Student: The target is a bacterial YCII-related domain-containing protein: MLVICYSAKAQESKETKKLQFVYTLKLIPRLLDDKNWAQSDNEAVSAHFKQLKTYLSEGKLVMAGRTLNSDESQFGIVVLEVNSEAEARTIMENDAAVKAGIMTAQLLPFYTALIRKTE

The starting binder is a nanobody: QVQLQESGGGLVQAGGSLRLSCAVSGSTSGLVDFDWYRQAPGKQRELVASLTVTGSTKYADSVKGRFTITRDNAKNTVYLQMNSLKPEDTAVYYCHAKEYGWWNPAKDNHYWGQGTQVTVSS

Backbone model:
Amino acid sequence: MLVICYSAKAQESKETKKLQFVYTLKLIPRLLDDKNWAQSDNEAVSAHFKQLKTYLSEGKLVMAGRTLNSDESQFGIVVLEVNSEAEARTIMENDAAVKAGIMTAQLLPFYTALIRKTE
Amino acid sequence: QVQLQESGGGLVQAGGSLRLSCAVSGSTSGLVDFDWYRQAPGKQRELVASLTVTGSTKYADSVKGRFTITRDNAKNTVYLQMNSLKPEDTAVYYCHAKEYGWWNPAKDNHYWGQGTQVTVSS
Repeated sequence: MLVICYSAKAQESKETKKLQFVYTLKLIPRLLDDKNWAQSDNEAVSAHFKQLKTYLSEGKLVMAGRTLNSDESQFGIVVLEVNSEAEARTIMENDAAVKAGIMTAQLLPFYTALIRKTE
Repeated sequence: QVQLQESGGGLVQAGGSLRLSCAVSGSTSGLVDFDWYRQAPGKQRELVASLTVTGSTKYADSVKGRFTITRDNAKNTVYLQMNSLKPEDTAVYYCHAKEYGWWNPAKDNHYWGQGTQVTVSS
């Protein structure tokens, strides 16, 4: 009779998991026409872009992009790799264009199935 | 830095044809709209034809059906085919490129060629 010792691994070694999230971006309708951009709108988007560059340098941004159409179907994406949903949500909510009310955003968990290496 | 150089202008009889070329040099993101503008003596510069990054085209009413804008990506060149030319088409023709930046229009880059003269004689 084989005696099974109770020595099962108490727990797996803890790993720091990096999680991916996407937040979508949409311009409010007023700004779909280039003529309607005020200086404050331009400054908000510039601040937003600077934030994204900072996240890129910190290894938190996988990619960001936008469609180039000018109708209401336009959108952008920001793909993040961070330690938690809470961190991703803080990034989205602190986005300067979102805080200025000139873009709307929605956060979703994300899976990057394919990505091209670039040099 | 994008540079645009027009060519193909000249003197042509009314009813004739010309093809203008706009050679594009320098680094681009590839996200560029191209336009042809023209300016006759004493007049404001006017849009003649546009070609967006998505391939959509627009034409001024005065040239619809006579002019065609195209792009050859392999040659990095934009063309304006001008048929059934009229004396009122006489102008300096300018190639223009709008390179898309991020969302805000203030970050778009704009480039202009030096222009090429088109003269249509009756």

Where do they meet?

Tutor: Numbering runs sequentially along each chain, without an antibody scheme. Most contacts come from the binder's CDR3 loop. Its Trp102 lies against target His48, Phe49 and the strand from Ala64 to Arg66, while its Trp103 occupies a largely hydrophobic patch including target Leu25, Leu27 and Met103. Binder Asn104 and Pro105 meet target Trp37, and binder Leu31, Val53 and Tyr100 gather around target Leu68. All structures and binding changes here are computed, and none is confirmed by measurement.

Student: Does binding survive mutating tryptophan 102 to tyrosine, tryptophan 103 to methionine and proline 105 to glutamate?

Tutor: No, it is predicted to weaken greatly, and no reliable pose emerges. Both large indole rings are lost, and a carboxylate replaces the proline beside target Asp34. Poorer packing and charge repulsion are plausible causes, but their effects cannot be separated.

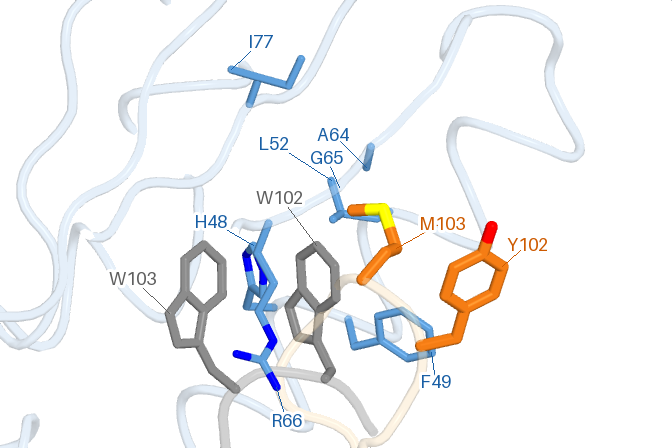
Tryptophan 103 to methionine and tryptophan 102 to tyrosine, overlaid on the earlier pose, with old side chains gray, new ones orange and target residues including His48, Phe49 and Arg66 blue. Only one of the repeated predictions is pictured each time, with dashes for its possible hydrogen bonds; only those that persist from model to model count as bonds in the text.

Student: How do lysine 98 to aspartate, tyrosine 100 to proline and asparagine 104 to leucine alter recognition?

Tutor: Predicted recognition worsens sharply, leaving the binder's placement uncertain. Leucine's side chain cannot make hydrogen bonds like those from Asn104 to target Ser46 and the Asn42 backbone. Proline may also distort the loop, and aspartate may repel target Asp34.

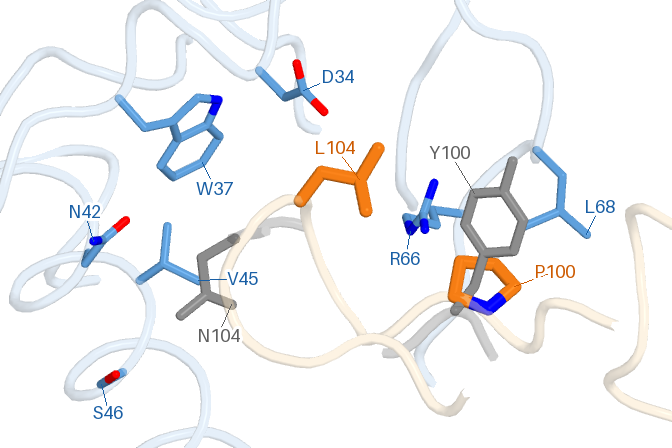
Asparagine 104 to leucine and tyrosine 100 to proline, with target Asn42, Ser46 and Leu68.

Student: I'm thinking about tyrosine 100 to valine, glycine 101 to asparagine and asparagine 104 to tyrosine. Worth it?

Tutor: Probably not; binding is predicted to fall steeply. The new contacts are unclear, but Asn104 fits against target Trp37, Asn42 and Val45, where a tyrosine ring may be too bulky.

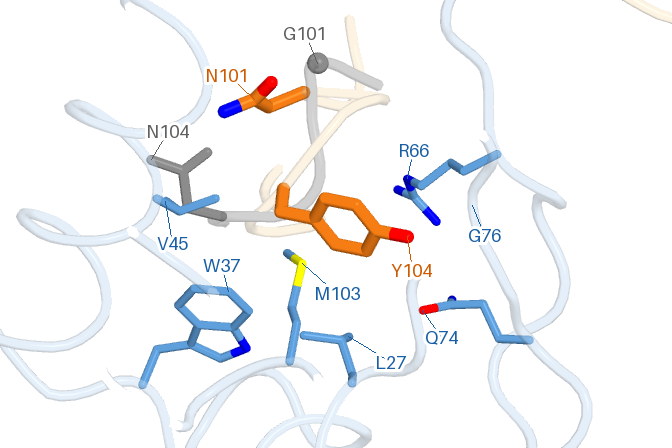
Asparagine 104 to tyrosine and glycine 101 to asparagine, with target Trp37, Val45 and Arg66.

Student: Verdict on tyrosine 100 to phenylalanine with glycine 101 to arginine?

Tutor: Strongly detrimental in the prediction, with no dependable pose. The binder's Gly101 backbone hydrogen-bonds to target Arg66, so arginine could bring two positive charges together. Losing the tyrosine hydroxyl looks milder, though it is not tested alone.

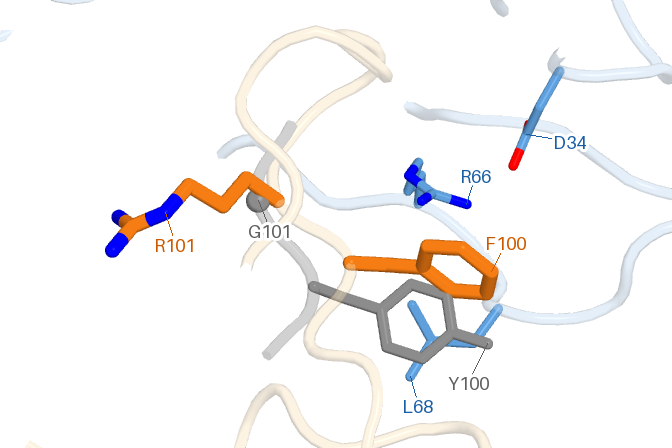
Tyrosine 100 to phenylalanine and glycine 101 to arginine, with target Asp34, Arg66 and Leu68.

Student: Does binding stay intact with tyrosine 100 to isoleucine, glycine 101 to alanine and tryptophan 103 to isoleucine?

Tutor: No, a large loss is expected. The variant cannot be placed reliably, but a short, branched isoleucine may fill the patch at target Leu25 and Leu27 less well than a broad, flat ring.

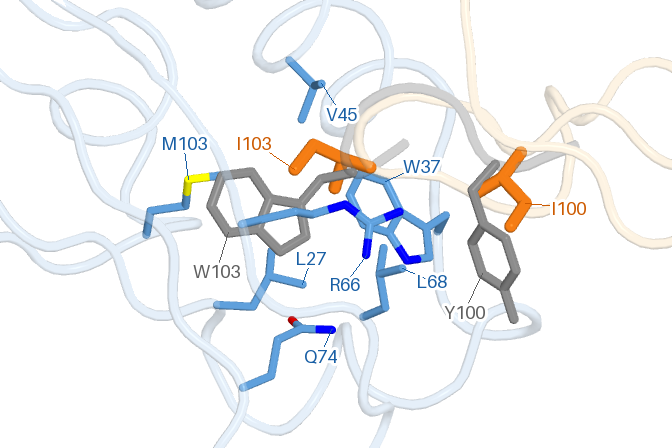
Tryptophan 103 to isoleucine and tyrosine 100 to isoleucine, with target Leu27, Leu68 and Met103.

Student: What do phenylalanine 34 to threonine and tryptophan 103 to phenylalanine do to recognition?

Tutor: It is predicted to improve, making this the best design so far. Phe103 gives up the hydrogen bond to target Gln74 and contact with Phe75, yet still meets Leu25, Leu27, Arg66, Gly76 and Met103. Binder Thr54 and Ala106 now reach target Asn69 and Asn42 respectively, while binder Leu31 loosens from target Leu68. The smaller ring may let the loops settle differently. Binder position 34 has no consistent target contact before or after, but could contribute indirectly.

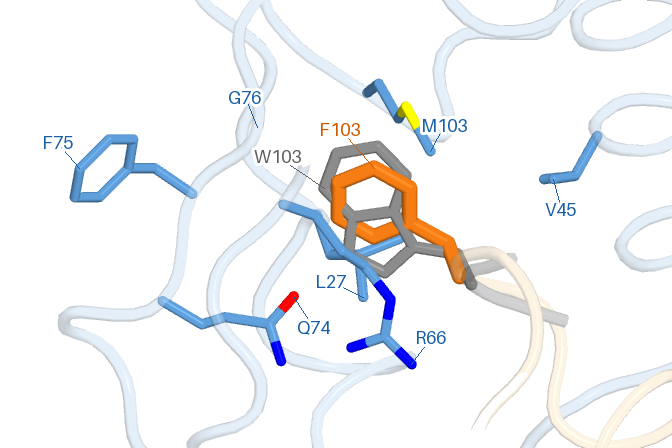
Tryptophan 103 to phenylalanine, with target Leu27, Arg66, Gln74 and Met103.

Student: With those two kept, is it worth adding serine 29 to leucine, glycine 101 to aspartate and lysine 107 to aspartate?

Tutor: Probably not; predicted binding drops sharply, and the pose is unresolved. CDR3 becomes considerably more negative, which might be unwelcome near target Asp34, but the earlier contacts offer no clear explanation.

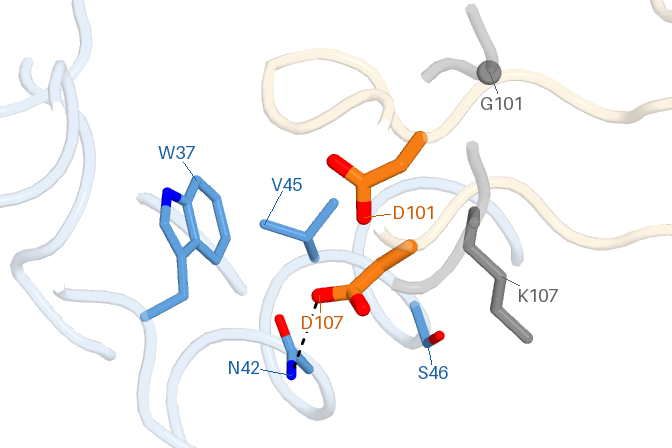
Glycine 101 to aspartate and lysine 107 to aspartate, with target Trp37, Asn42 and Ser46.

Student: Your verdict on asparagine 104 to glycine and aspartate 108 to proline?

Tutor: Predicted to be very detrimental. Removing a negative charge near target Asp34 sounds helpful, yet no trustworthy pose results. Proline may bend the loop unfavorably, and glycine lacks the amide that sits by target Asn42 and Ser46. Neither mutation can be blamed alone.

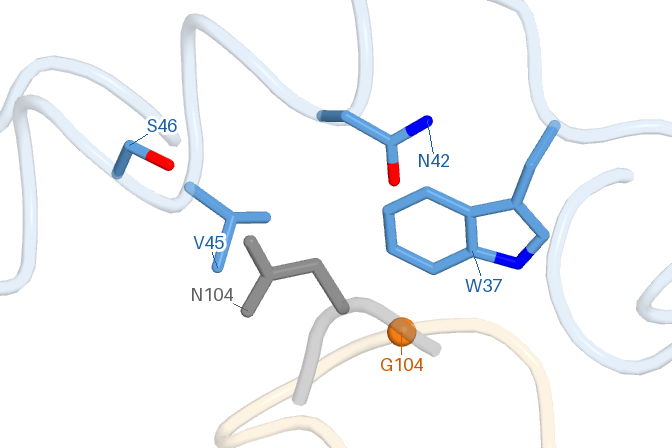
Asparagine 104 to glycine, with target Trp37, Asn42, Val45 and Ser46.

Student: Does binding survive leucine 31 to glutamate, threonine 54 to isoleucine and tryptophan 102 to asparagine?

Tutor: No, computed binding is far weaker, with no settled arrangement. Binder Trp102 hydrogen-bonds to target His48 and spans a helix and a strand. Asparagine is probably too small to cover that surface, though the other mutations may matter too.

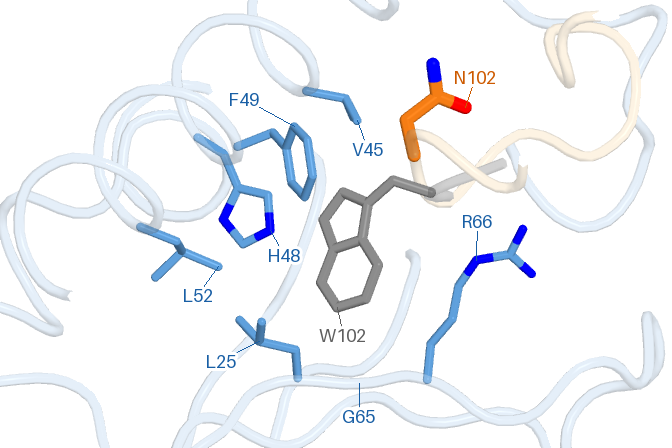
Tryptophan 102 to asparagine, with target His48, Phe49 and Arg66.

Student: How does recognition respond to valine 53 to serine, tyrosine 100 to phenylalanine and glycine 101 to isoleucine?

Tutor: It worsens greatly in the model. Ile101 keeps the backbone hydrogen bond to target Arg66, but Ser53 and Phe100 only graze target Leu68. Binder Lys98 loses a salt bridge to target Asp34, and binder Asn104 loses its packing against target Asn42 and its bond to Ser46. The interface seems to loosen in several places at once.

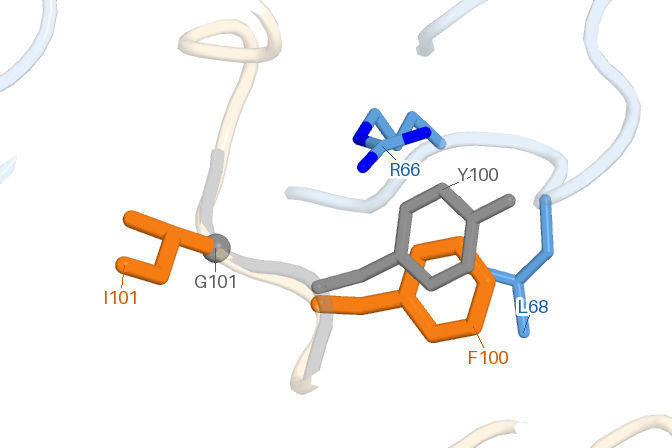
Tyrosine 100 to phenylalanine and glycine 101 to isoleucine, with target Arg66 and Leu68.

Student: Would leucine 31 to isoleucine, aspartate 33 to isoleucine and tyrosine 100 to arginine be worthwhile?

Tutor: Probably, yes. A gain in binding is predicted, and this becomes the best design so far. Position 100 trades packing against target Leu68 for a salt bridge to Asp34 and a backbone hydrogen bond to Arg66, while binder Val32 takes up contact with Leu68. Ile31 only brushes the target, and Ile33 makes no lasting contact. Charge pairing is a likely contributor, although no variant isolates it.

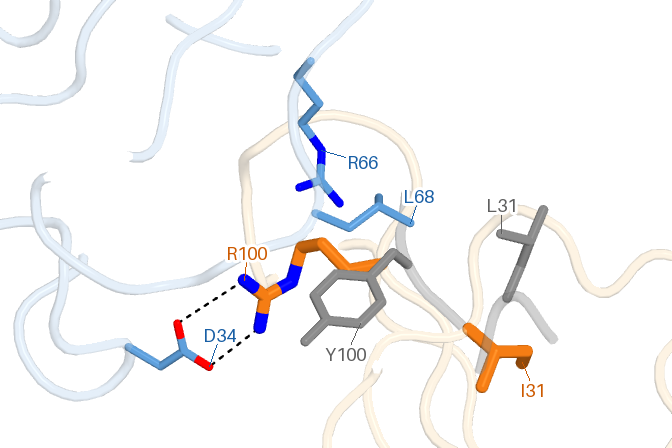
Tyrosine 100 to arginine and leucine 31 to isoleucine, with target Asp34, Arg66 and Leu68.

Student: Carrying those three forward, what is the verdict on isoleucine 31 to valine, phenylalanine 103 to histidine and proline 105 to lysine?

Tutor: Highly detrimental to predicted binding, and the new contacts are uncertain. Histidine brings a polar ring to the greasy patch around target Leu27. Lysine could in principle pair with target Asp34, but sacrifices proline's rigidity and perhaps its fit against target Trp37.

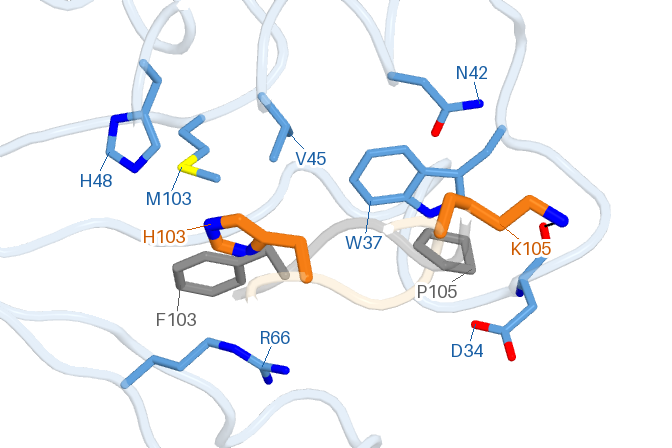
Phenylalanine 103 to histidine and proline 105 to lysine, with target Asp34, Trp37 and Met103.

Student: Does binding survive valine 32 to isoleucine, glycine 101 to glutamate and asparagine 104 to glycine?

Tutor: Yes, and it is predicted to improve, so all three join the best design so far. Ile32 stays against target Leu68. Glu101 rests on target Phe49, perhaps through its methylene groups, and the backbone hydrogen bond to target Arg66 passes from binder position 101 to Trp102. Gly104 gives up most of the contact with target Trp37 and Val45, and binder Lys98 loses its salt bridge to target Asp34. Glycine may let the loop readjust. Since it also appears in a much poorer variant, its effect probably depends on the accompanying residues.

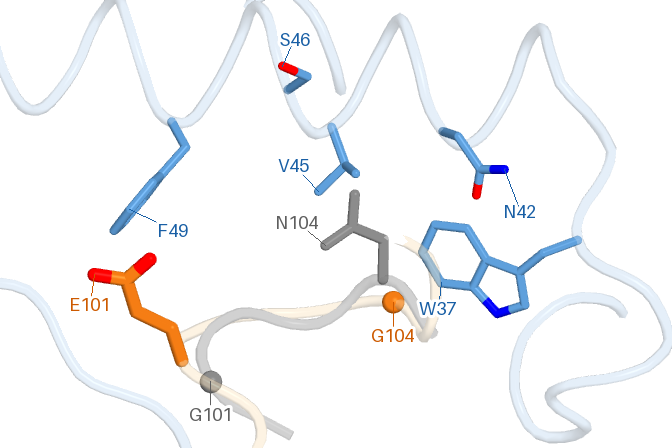
Asparagine 104 to glycine and glycine 101 to glutamate, with target Trp37, Val45 and Phe49.

Student: How do isoleucine 32 to threonine, phenylalanine 103 to leucine and proline 105 to phenylalanine affect recognition?

Tutor: It is expected to be far worse. Without a credible pose, I can only infer that threonine suits target Leu68 less well, that leucine misses the aromatic ring's fit, or that phenylalanine crowds target Trp37.

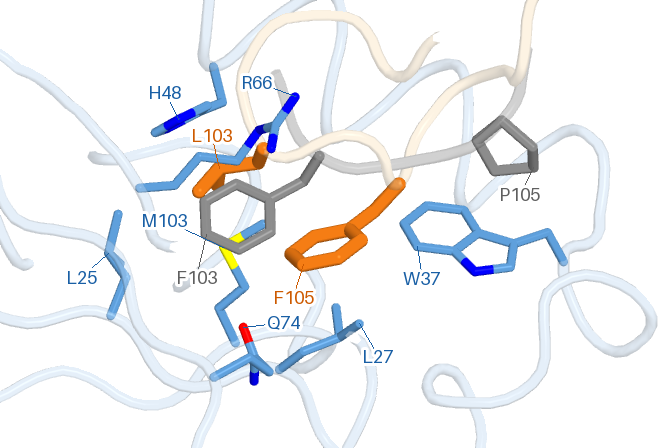
Phenylalanine 103 to leucine and proline 105 to phenylalanine, with target Leu27, Trp37 and Met103.

Student: What about arginine 100 to phenylalanine and glutamate 101 to isoleucine? Worth it?

Tutor: Probably not; a large fall in binding is predicted, with no reliable placement. Phenylalanine cannot form the salt bridge to target Asp34, which may explain part of it. Isoleucine's branching near the backbone could also hinder the loop.

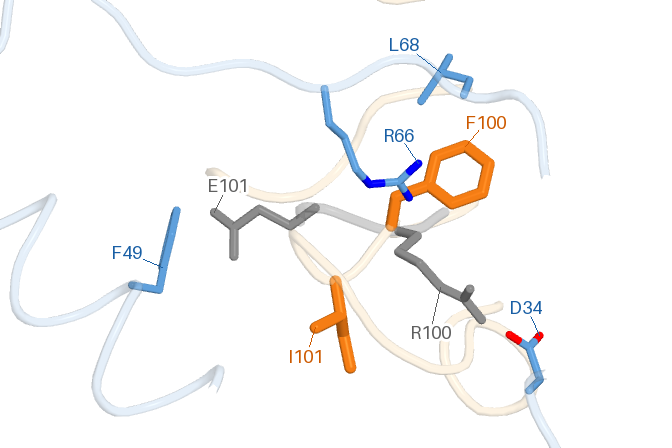
Arginine 100 to phenylalanine and glutamate 101 to isoleucine, with target Asp34, Phe49 and Arg66.

Student: Which design comes out best overall?

Tutor: The one carrying Ile31, Ile32, Ile33, Thr34, Arg100, Glu101, Phe103 and Gly104. It is predicted to bind far better than the start, with a confidently modelled interface. Its sequence is: QVQLQESGGGLVQAGGSLRLSCAVSGSTSGIIITDWYRQAPGKQRELVASLTVTGSTKYADSVKGRFTITRDNAKNTVYLQMNSLKPEDTAVYYCHAKEREWFGPAKDNHYWGQGTQVTVSS

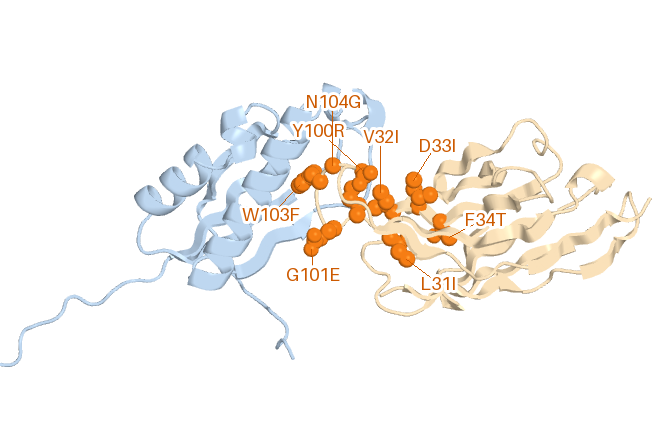
The whole final complex, with the target pale blue, the binder pale orange and side chains that differ from the start as orange spheres.

Student: So what does this target want from a binder?

Tutor: The predictions favor an aromatic pair in CDR3: Trp102 against target His48, Phe49, Leu52 and the Ala64 to Arg66 strand, and Phe103 against target Leu27 and Met103. Around that core, they favor a positive Arg100 paired with target Asp34, a compact Pro105 against target Trp37, and backbone hydrogen bonds to target Arg66. Hydrophobic Ile32 and Val53 cover target Leu68. Binder positions 101 and 104 can change, with glutamate and glycine working together here, although every other variant altering either fares poorly.

Because the mutations come in groups, the cautions are inferences. The predictions argue against shrinking binder Trp102, putting an aliphatic or more polar side chain at 103, adding bulk at 104, replacing Pro105, or introducing prolines at 100 or 108.